Target: Nudix hydrolase domain-containing protein from the Parcubacteria group.

Target sequence: MDNKLFQVSIKGLIIKENKILLLHEKKDTWDLPGGRLQHGESFEQTLERECEEEMGVKCEVLDKQPTFSWIAEDSIGNWRVMLCFRIKLEHFNFRYSDECIGYDFFNKSTINTINVVPQIKRLKEFLQS

Starting minibinder sequence: MDDDDDDRRVRVRLTLFRADDPEPVVFIVTARPTPGGAFLELDLPDPPIDWTKVTAAIVEVLPA

This is the structural model for those sequences.
């Protein structure tokens, strides 16, 4: 049986004042908070752990279903899936992981000006016009 | 236009395992190409389950 197996990542979508929060990584790339599902964790626990690890902050998952999801095949034929949930953070006074150097909020226009994968640019569709 | 619903769709089986429930929930959904073609947007079903409680997922691309 030759099924393709996906790596599952759980990401958090923070919308505040009609802008999306993205973390600034050392490679001058931007990404959503979150990461891979670990054994023994629920999706909610993954978000809680990743927010604590990346930003030193507690989060609350706002919806029971993902807001947006996508899949992509990488260069070696592995399929990856991202499940993106609306979350809110307790505060924005972050203590970053080693990989993270900052954050910012992006609107529909400014999200097109940064180094981010196309999947994340699609999230602007969840902002008000 | 890069957006072509019928010719580039991929069927995907989602098997979702929840804490304290031995029976998984199974969905067959469509993944569609997006403008620019860099990824496939996954059509999520409208089920009555709580995804935040999922602890394991098997995601499979189905044959045509």
């Amino acid at each position: 049986m030759d099924n393709k197996l996906f790596q599952v990542s759980i990401k958090g979508l923070i919308i505040k004042e009609n802008k999306i929060l993205l973390l600034h990584e050392k490679k001058d790339t931007w990404d959503l908070p979150g990461g891979r599902l670990q054994h023994g964790e629920s999706f909610e626990q993954t978000l809680e752990r990743e927010c604590e690890e990346e930003m030193g902050v507690k989060c609350e998952v706002l919806d029971k279903q993902p807001t947006f999801s996508w899949i992509a095949e990488d260069s070696i034929g592995n399929w990856r899936v991202m499940l993106c949930f609306r979350i809110k953070l307790e505060h924005f006074n972050f203590r970053y992981s080693d990989e993270c150097i900052g954050y910012d909020f992006f609107n529909k226009s400014t999200i097109n000006t940064i180094n981010v994968v196309p999947q994340i640019k699609r999230l602007k569709e969840f902002l008000q016009s | 236009m890069d957006d072509d619903d019928d010719d580039r769709r991929v069927r995907v089986r989602l098997t979702l395992f929840r804490a304290d429930d031995p029976e998984p929930v199974v969905f067959i959904v469509t993944a569609r190409p997006t403008p620019g073609g860099a990824f496939l947007e996954l059509d999520l079903p409208d089920p009555p389950i709580d995804w935040t409680k999922v602890t394991a997922a098997i995601v499979e691309v189905l044959p045509a």

All structures and binding effects here were computational predictions, not experimental measurements.

## Trial 1: I49W and T52Y

Judged against the starting design, I49W with T52Y greatly diminished predicted binding. Binder I49 had only grazed target K64 and Q65, whereas T52 had made a backbone hydrogen bond with target E44 and nestled against target V61, K64 and F85. The variant could not be placed reliably. The added aromatic bulk may have crowded these loop positions, but neither edit was tested alone.

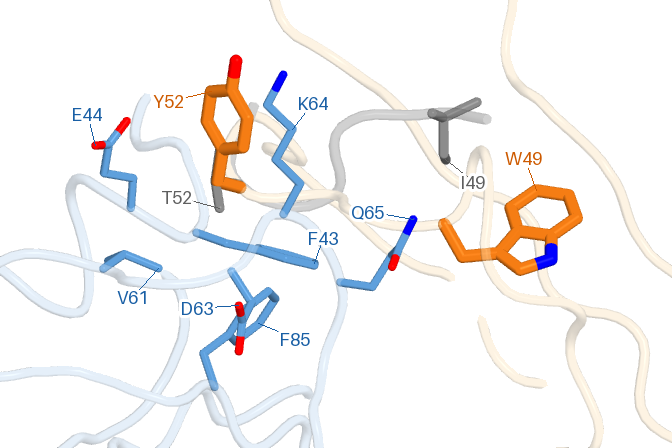
I49W and T52Y laid onto the earlier pose near target E44, K64, Q65 and F85, with old side chains gray, new ones orange and target residues blue. Throughout, dashed lines are the polar contacts of just the one model drawn; the discussion ignores those that don't recur across predictions.

## Trial 2: D46G

In silico, the D46G variant's affinity improved over the starting design, and it became the running best. Binder D46 had no consistent target contact, and glycine only brushed target Q65. So faint a contact explained little; removing a charge or freeing the loop's backbone may have helped.

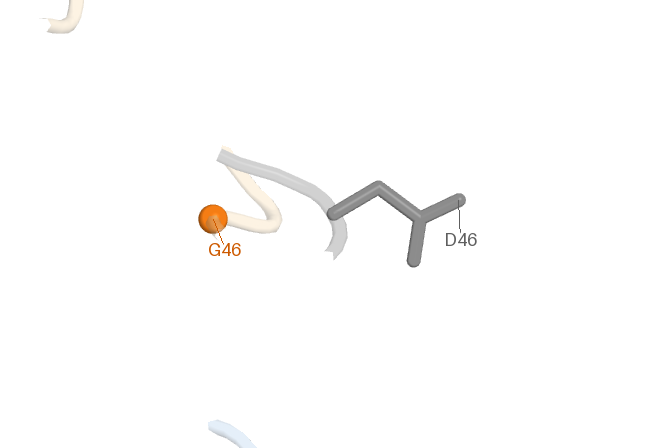
D46G, with no target residue close enough to be drawn.

## Trial 3: G46Q and I49Y

With G46Q and I49Y, predicted binding worsened. Binder position 46 still only skimmed target Q65, while Y49 gained a hydrogen bond to that residue involving the backbone. The new bond did not account for the decline. Losing glycine's flexibility could have, though the edits were not separated.

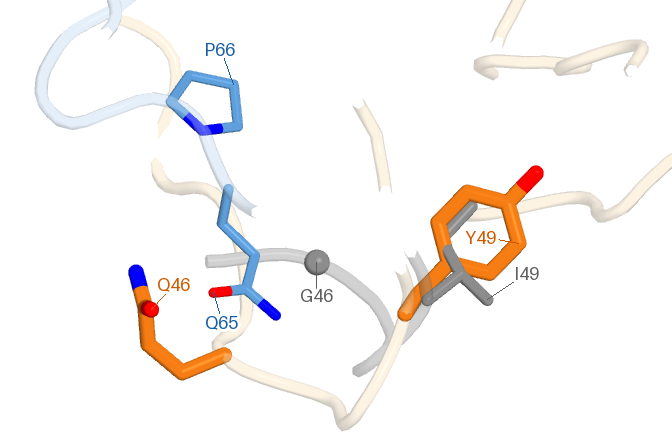
G46Q and I49Y beside target Q65 and P66.

## Trial 4: F39I and D50Q

Computationally, the binder carrying F39I and D50Q bound very unfavorably compared with the running best. Binder F39 had rested against target W70, P118, Q119 and R122, and D50 against target K64. No dependable pose emerged. Isoleucine's shorter reach or the loss of a negative charge beside lysine could each have been responsible.

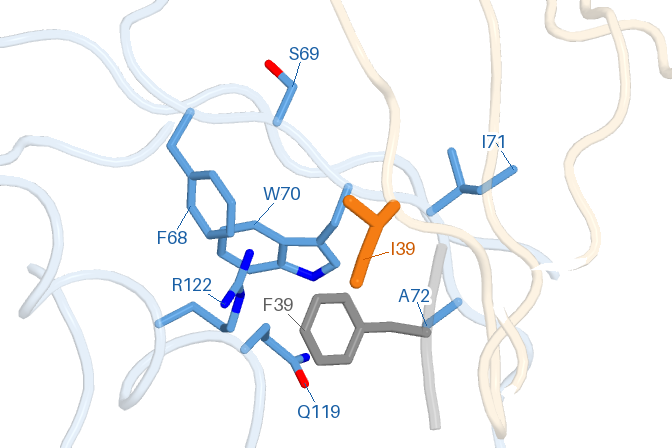
F39I laid onto the earlier pose near target F68, W70, Q119 and R122.

## Trial 5: L44Q and I49H

For the variant with L44Q and I49H, the modelled interface bound far worse. Binder L44 had covered target P66, F68 and S69, but glutamine held no lasting contact. H49, like isoleucine, stayed marginal to target K64 and Q65. Binder W51 gained target F43, while binder F39 lost target P118 and binder E41 lost target F68. Uncovering a largely nonpolar patch was a plausible cost, although I49H may have contributed.

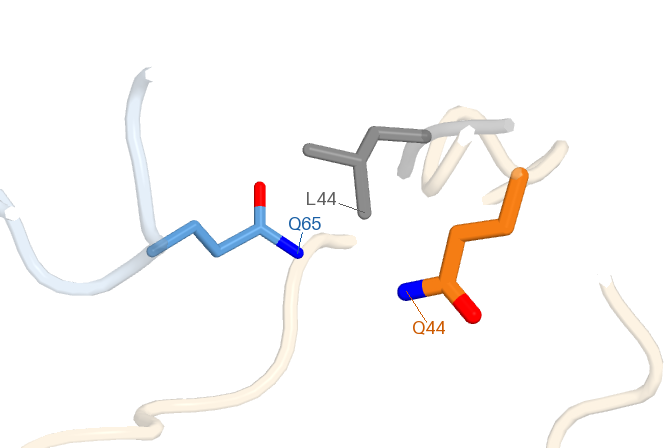
L44Q near target Q65, with the old binder laid onto the new pose.

## Trial 6: L40I and P47V

Judged against the running best, L40I with P47V sharply diminished predicted binding. Binder L40 had met target I71 through both its side chain and a backbone hydrogen bond, and binder P47 had formed a hydrogen bond involving the backbone with target Q65. The variant's position on the target was uncertain. Either reshaping the strand's side chain or removing proline's constraint on the loop might have unsettled it.

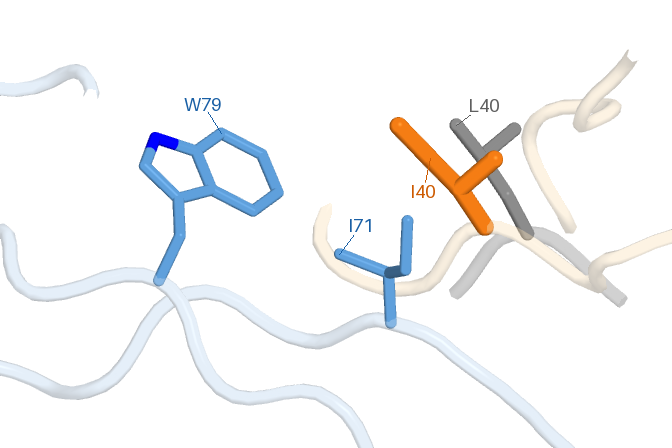
L40I near target I71 and W79.

## Trial 7: L40V

In silico, the L40V variant's affinity declined relative to the running best. Valine kept the backbone hydrogen bond with target I71 but lost the side-chain packing. Nearby, binder F39 lost target R122 and binder L42 lost target W70. Valine suits strands in general, but here it seemed unable to supply leucine's fit.

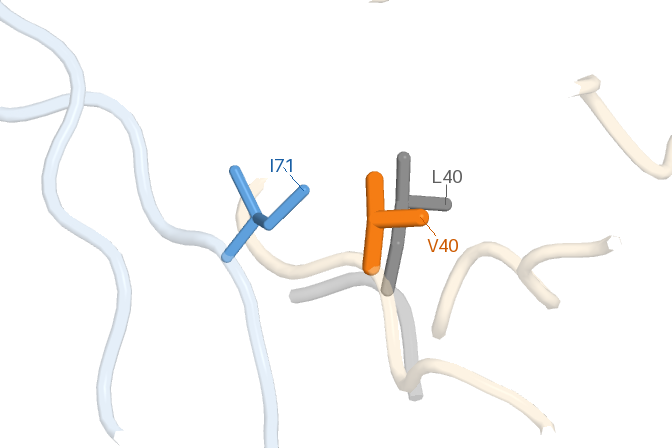
L40V beside target I71.

## Trial 8: W51F

With W51F, predicted binding became much worse. Phenylalanine preserved the backbone hydrogen bond with target K64 and contact with target Q65, P66 and F85, but no longer reached target L83. Tryptophan's larger double ring was probably needed to fill this hydrophobic site.

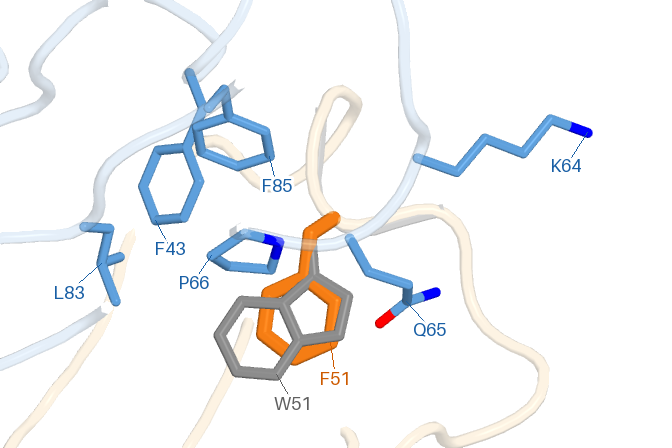
W51F among target K64, Q65, P66, L83 and F85.

## Trial 9: F39M and V61L

Computationally, the binder carrying F39M and V61L bound more favorably than the running best and replaced it. Binder M39 kept target W70 and Q119, exchanging target P118 and R122 for F68. Binder V61 had hardly reached target I71, whereas L61 lay against target F6.

Binder T34 and P35 gained hydrogen bonds to target Q119, and binder G36 paired its backbone with target E73. Binder E41 lost target F68 and its salt bridge with target R122. The strand pairing also moved: binder L40 now bonded with target S69, and binder A38 took its place opposite target I71. Flexible methionine may have permitted this longer pairing, and leucine may have added useful hydrophobic contact, but neither could be credited alone.

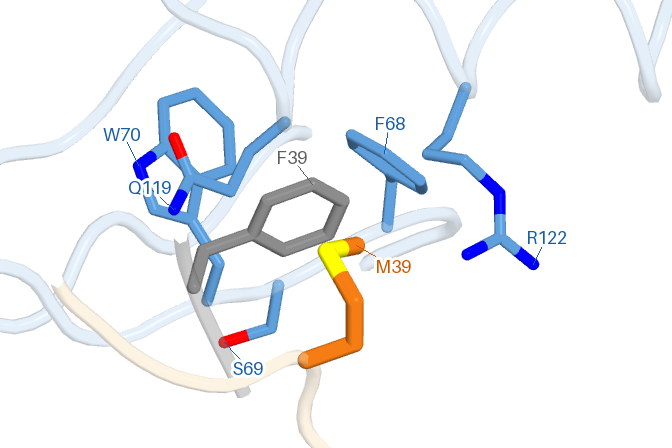
F39M near target F68, W70, Q119 and R122, with the old binder laid onto the new pose.

## Trial 10: W51F

For W51F, now made in the new running best, the modelled interface bound worse. Once more the backbone bond with target K64 survived and contact with target L83 disappeared. The penalty was smaller than before, but the repeated loss supported a need for tryptophan's reach.

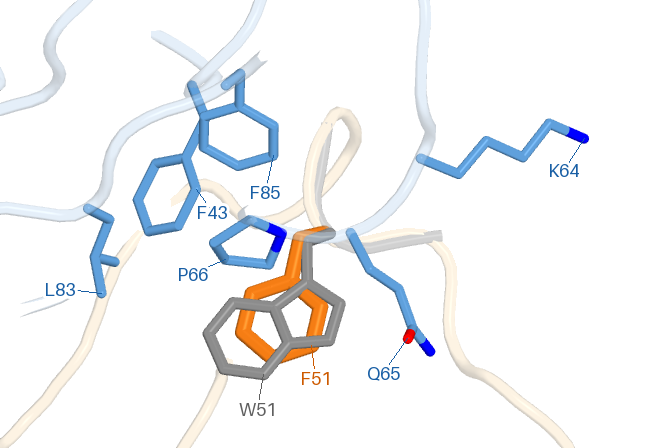
W51F near target F43, P66, L83 and F85.

## Trial 11: T34R

Judged against the running best, T34R greatly diminished predicted binding. Binder T34 had hydrogen-bonded to target Q119, and with arginine no credible pose was found. A long, positive side chain probably could not replace threonine's short polar contact, particularly with target R122 nearby.

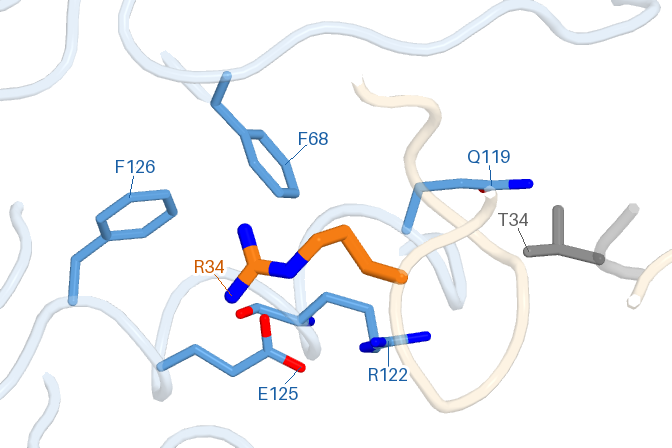
T34R laid onto the earlier pose near target Q119, R122 and E125.

## Trial 12: L40Q and D50N

In silico, the affinity of the variant with L40Q and D50N fell far below the running best. Binder L40 had paired with target S69 and touched S69, W70 and I71; Q40 paired with and touched I71 instead. Binder N50 stayed against target K64, without the negative charge.

The pose shifted. Binder M39 gained target A72, and binder E41 recovered target F68 and the R122 salt bridge. However, binder P35, G36 and A38 lost their hydrogen bonds with target Q119, E73 and I71, respectively. The strand appeared to slip back toward its earlier alignment, though neither edit was isolated.

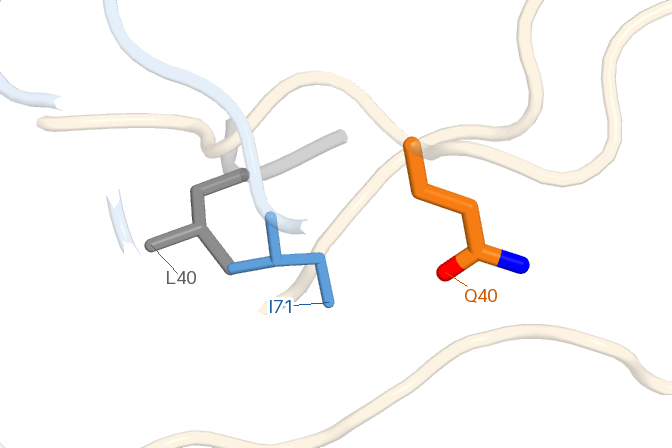
L40Q beside target I71, with the old binder laid onto the new pose.

## Trial 13: L40I

With L40I alone, predicted binding worsened substantially. Isoleucine retained the backbone bond with target S69 and contact with target S69, W70 and I71, and only binder A38's packing against I71 was lost. That hardly explained so large a decline. Branching next to the backbone, which valine shares, may have fitted poorly here.

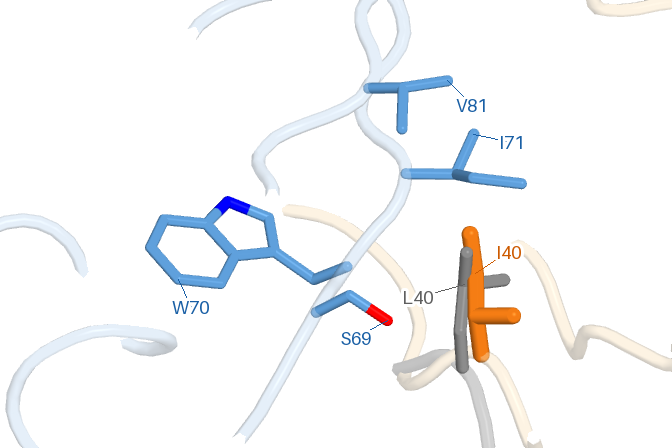
L40I among target S69, W70, I71 and V81.

## Trial 14: L42Y and P63F

Computationally, the binder carrying L42Y and P63F bound far less favorably than the running best. Binder L42 had leaned on target P66 and S69, and binder P63 on target M1. The variant lacked a trustworthy placement. Either aromatic ring might have been too large for its site.

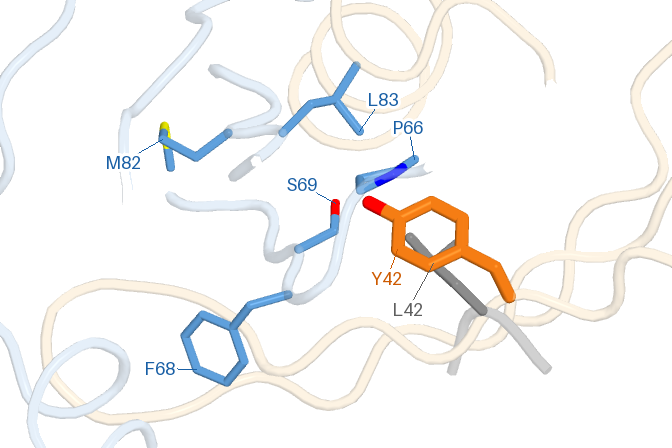
L42Y laid onto the earlier pose near target P66, F68, S69 and L83.

## Trial 15: D50R

For the D50R variant, the modelled interface bound far worse, with no reliable pose. Binder D50 had sat against target K64, so arginine plausibly introduced charge repulsion. Both earlier variants that neutralized this position had also fared much worse, though each carried a second edit.

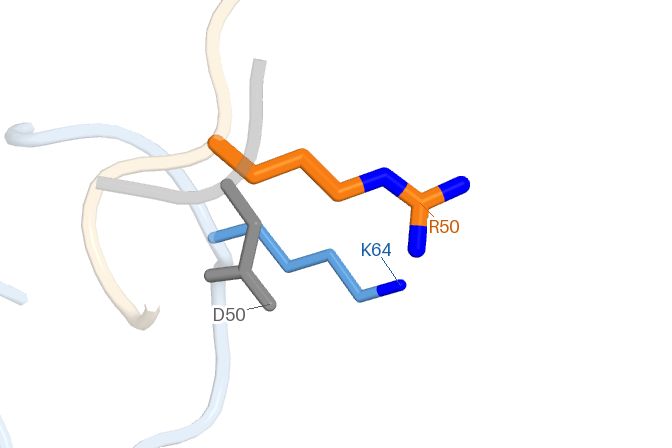
D50R laid onto the earlier pose beside target K64.

## Trial 16: A56G

Judged against the running best, A56G left predicted binding about the same and was not kept. Binder A56 had only grazed target L37; glycine grazed L37 and F43, and binder T52 gained a hydrogen bond to target S42 involving the backbone. Alanine's methyl group apparently contributed little.

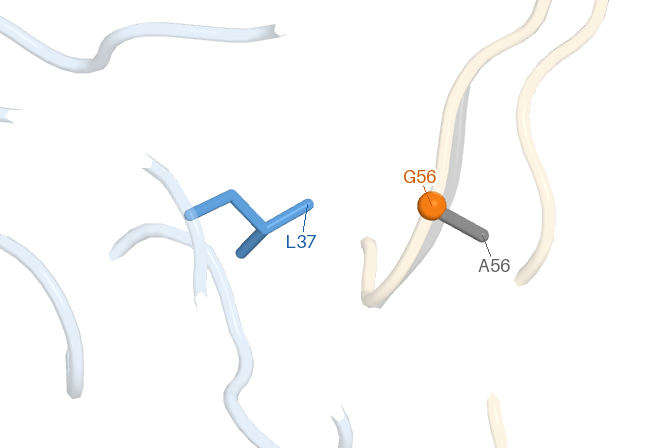
A56G near target L37.

## Trial 17: L40Y and T52W

In silico, the affinity of the variant with L40Y and T52W declined steeply relative to the running best. Binder W52 kept the backbone bond with target E44 and contact with F85. It lost target K64 but added a hydrogen bond to E44 and packing against target E44, L47 and V61.

Binder Y40, however, paired with target I71 instead of S69. The pose shifted as in trial 12, restoring binder E41's salt bridge but breaking the hydrogen bonds of binder P35, G36 and A38. Replacing L40 was common to both trials, which suggested that leucine helped hold the alignment. T52W's own effect remained unknown.

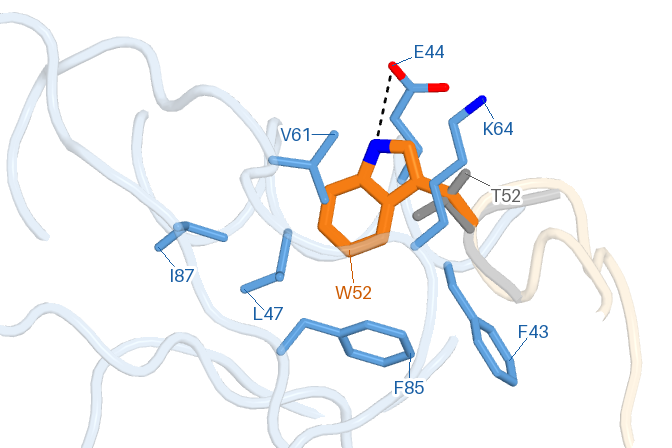
T52W among target F43, E44, L47, V61, K64 and F85.

## Trial 18: T34R and L40I

With T34R and L40I together, predicted binding worsened greatly. Binder R34 left target Q119 for L5, while binder I40 left target S69, W70 and I71 to pair with target F6 and touch V8. Binder P35, G36 and A38 again lost their hydrogen bonds as the pose moved. Each edit had been costly alone, and the new contacts evidently did not compensate.

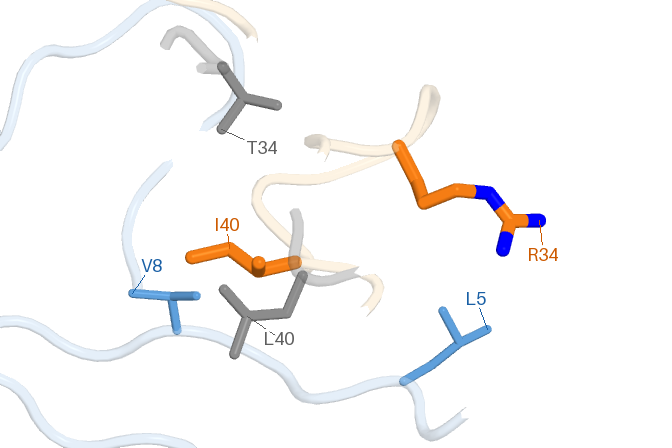
T34R and L40I near target L5 and V8, with the old binder laid onto the new pose.

## What the predictions favored

The best design came from trial 9 and carried D46G, F39M and V61L. It was predicted to bind far better than the starting design, with a confidently modelled interface.

Final sequence: MDDDDDDRRVRVRLTLFRADDPEPVVFIVTARPTPGGAMLELDLPGPPIDWTKVTAAIVELLPA

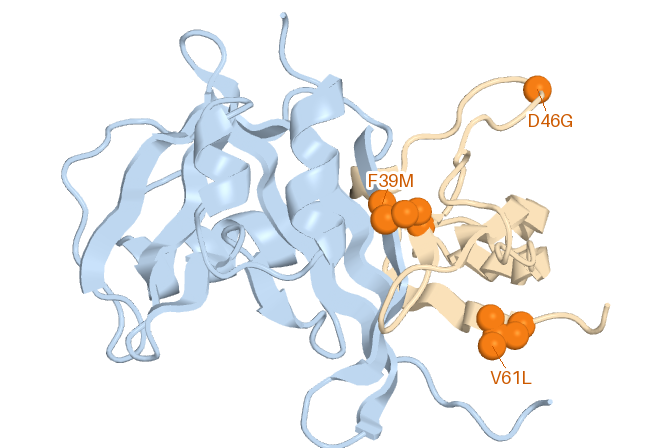
The whole final complex, with the target pale blue, the binder pale orange and side chains that differ from the start as orange spheres.

The predictions favored extended backbone pairing, with binder G36, A38 and L40 opposite target E73, I71 and S69. Leucine was preferred at position 40 over every replacement tried. They also favored a binder loop paired with target K64, E44 and F43, in which tryptophan at 51 reached target L83 and F85 and aspartate at 50 sat beside target K64. At binder position 34, threonine's short polar contact with target Q119 was preferred to arginine.

Flexible, hydrophobic methionine at 39 against target F68 and W70 was favored jointly with leucine at 61 against target F6, and glycine was favored at 46. Binder K53's salt bridge with target E44 and V59's contact with target F6 and V81 persisted but went untested, as did a possible repulsion between binder R32 and target R122.

The predictions argued against shrinking binder W51, replacing L40, or putting arginine at 34 or 50. On weaker evidence from paired edits, they also disfavored a polar residue at 44 and aromatic bulk at 42, 49, 52 or 63. Extra local contacts did not pay when the extended strand pairing was lost.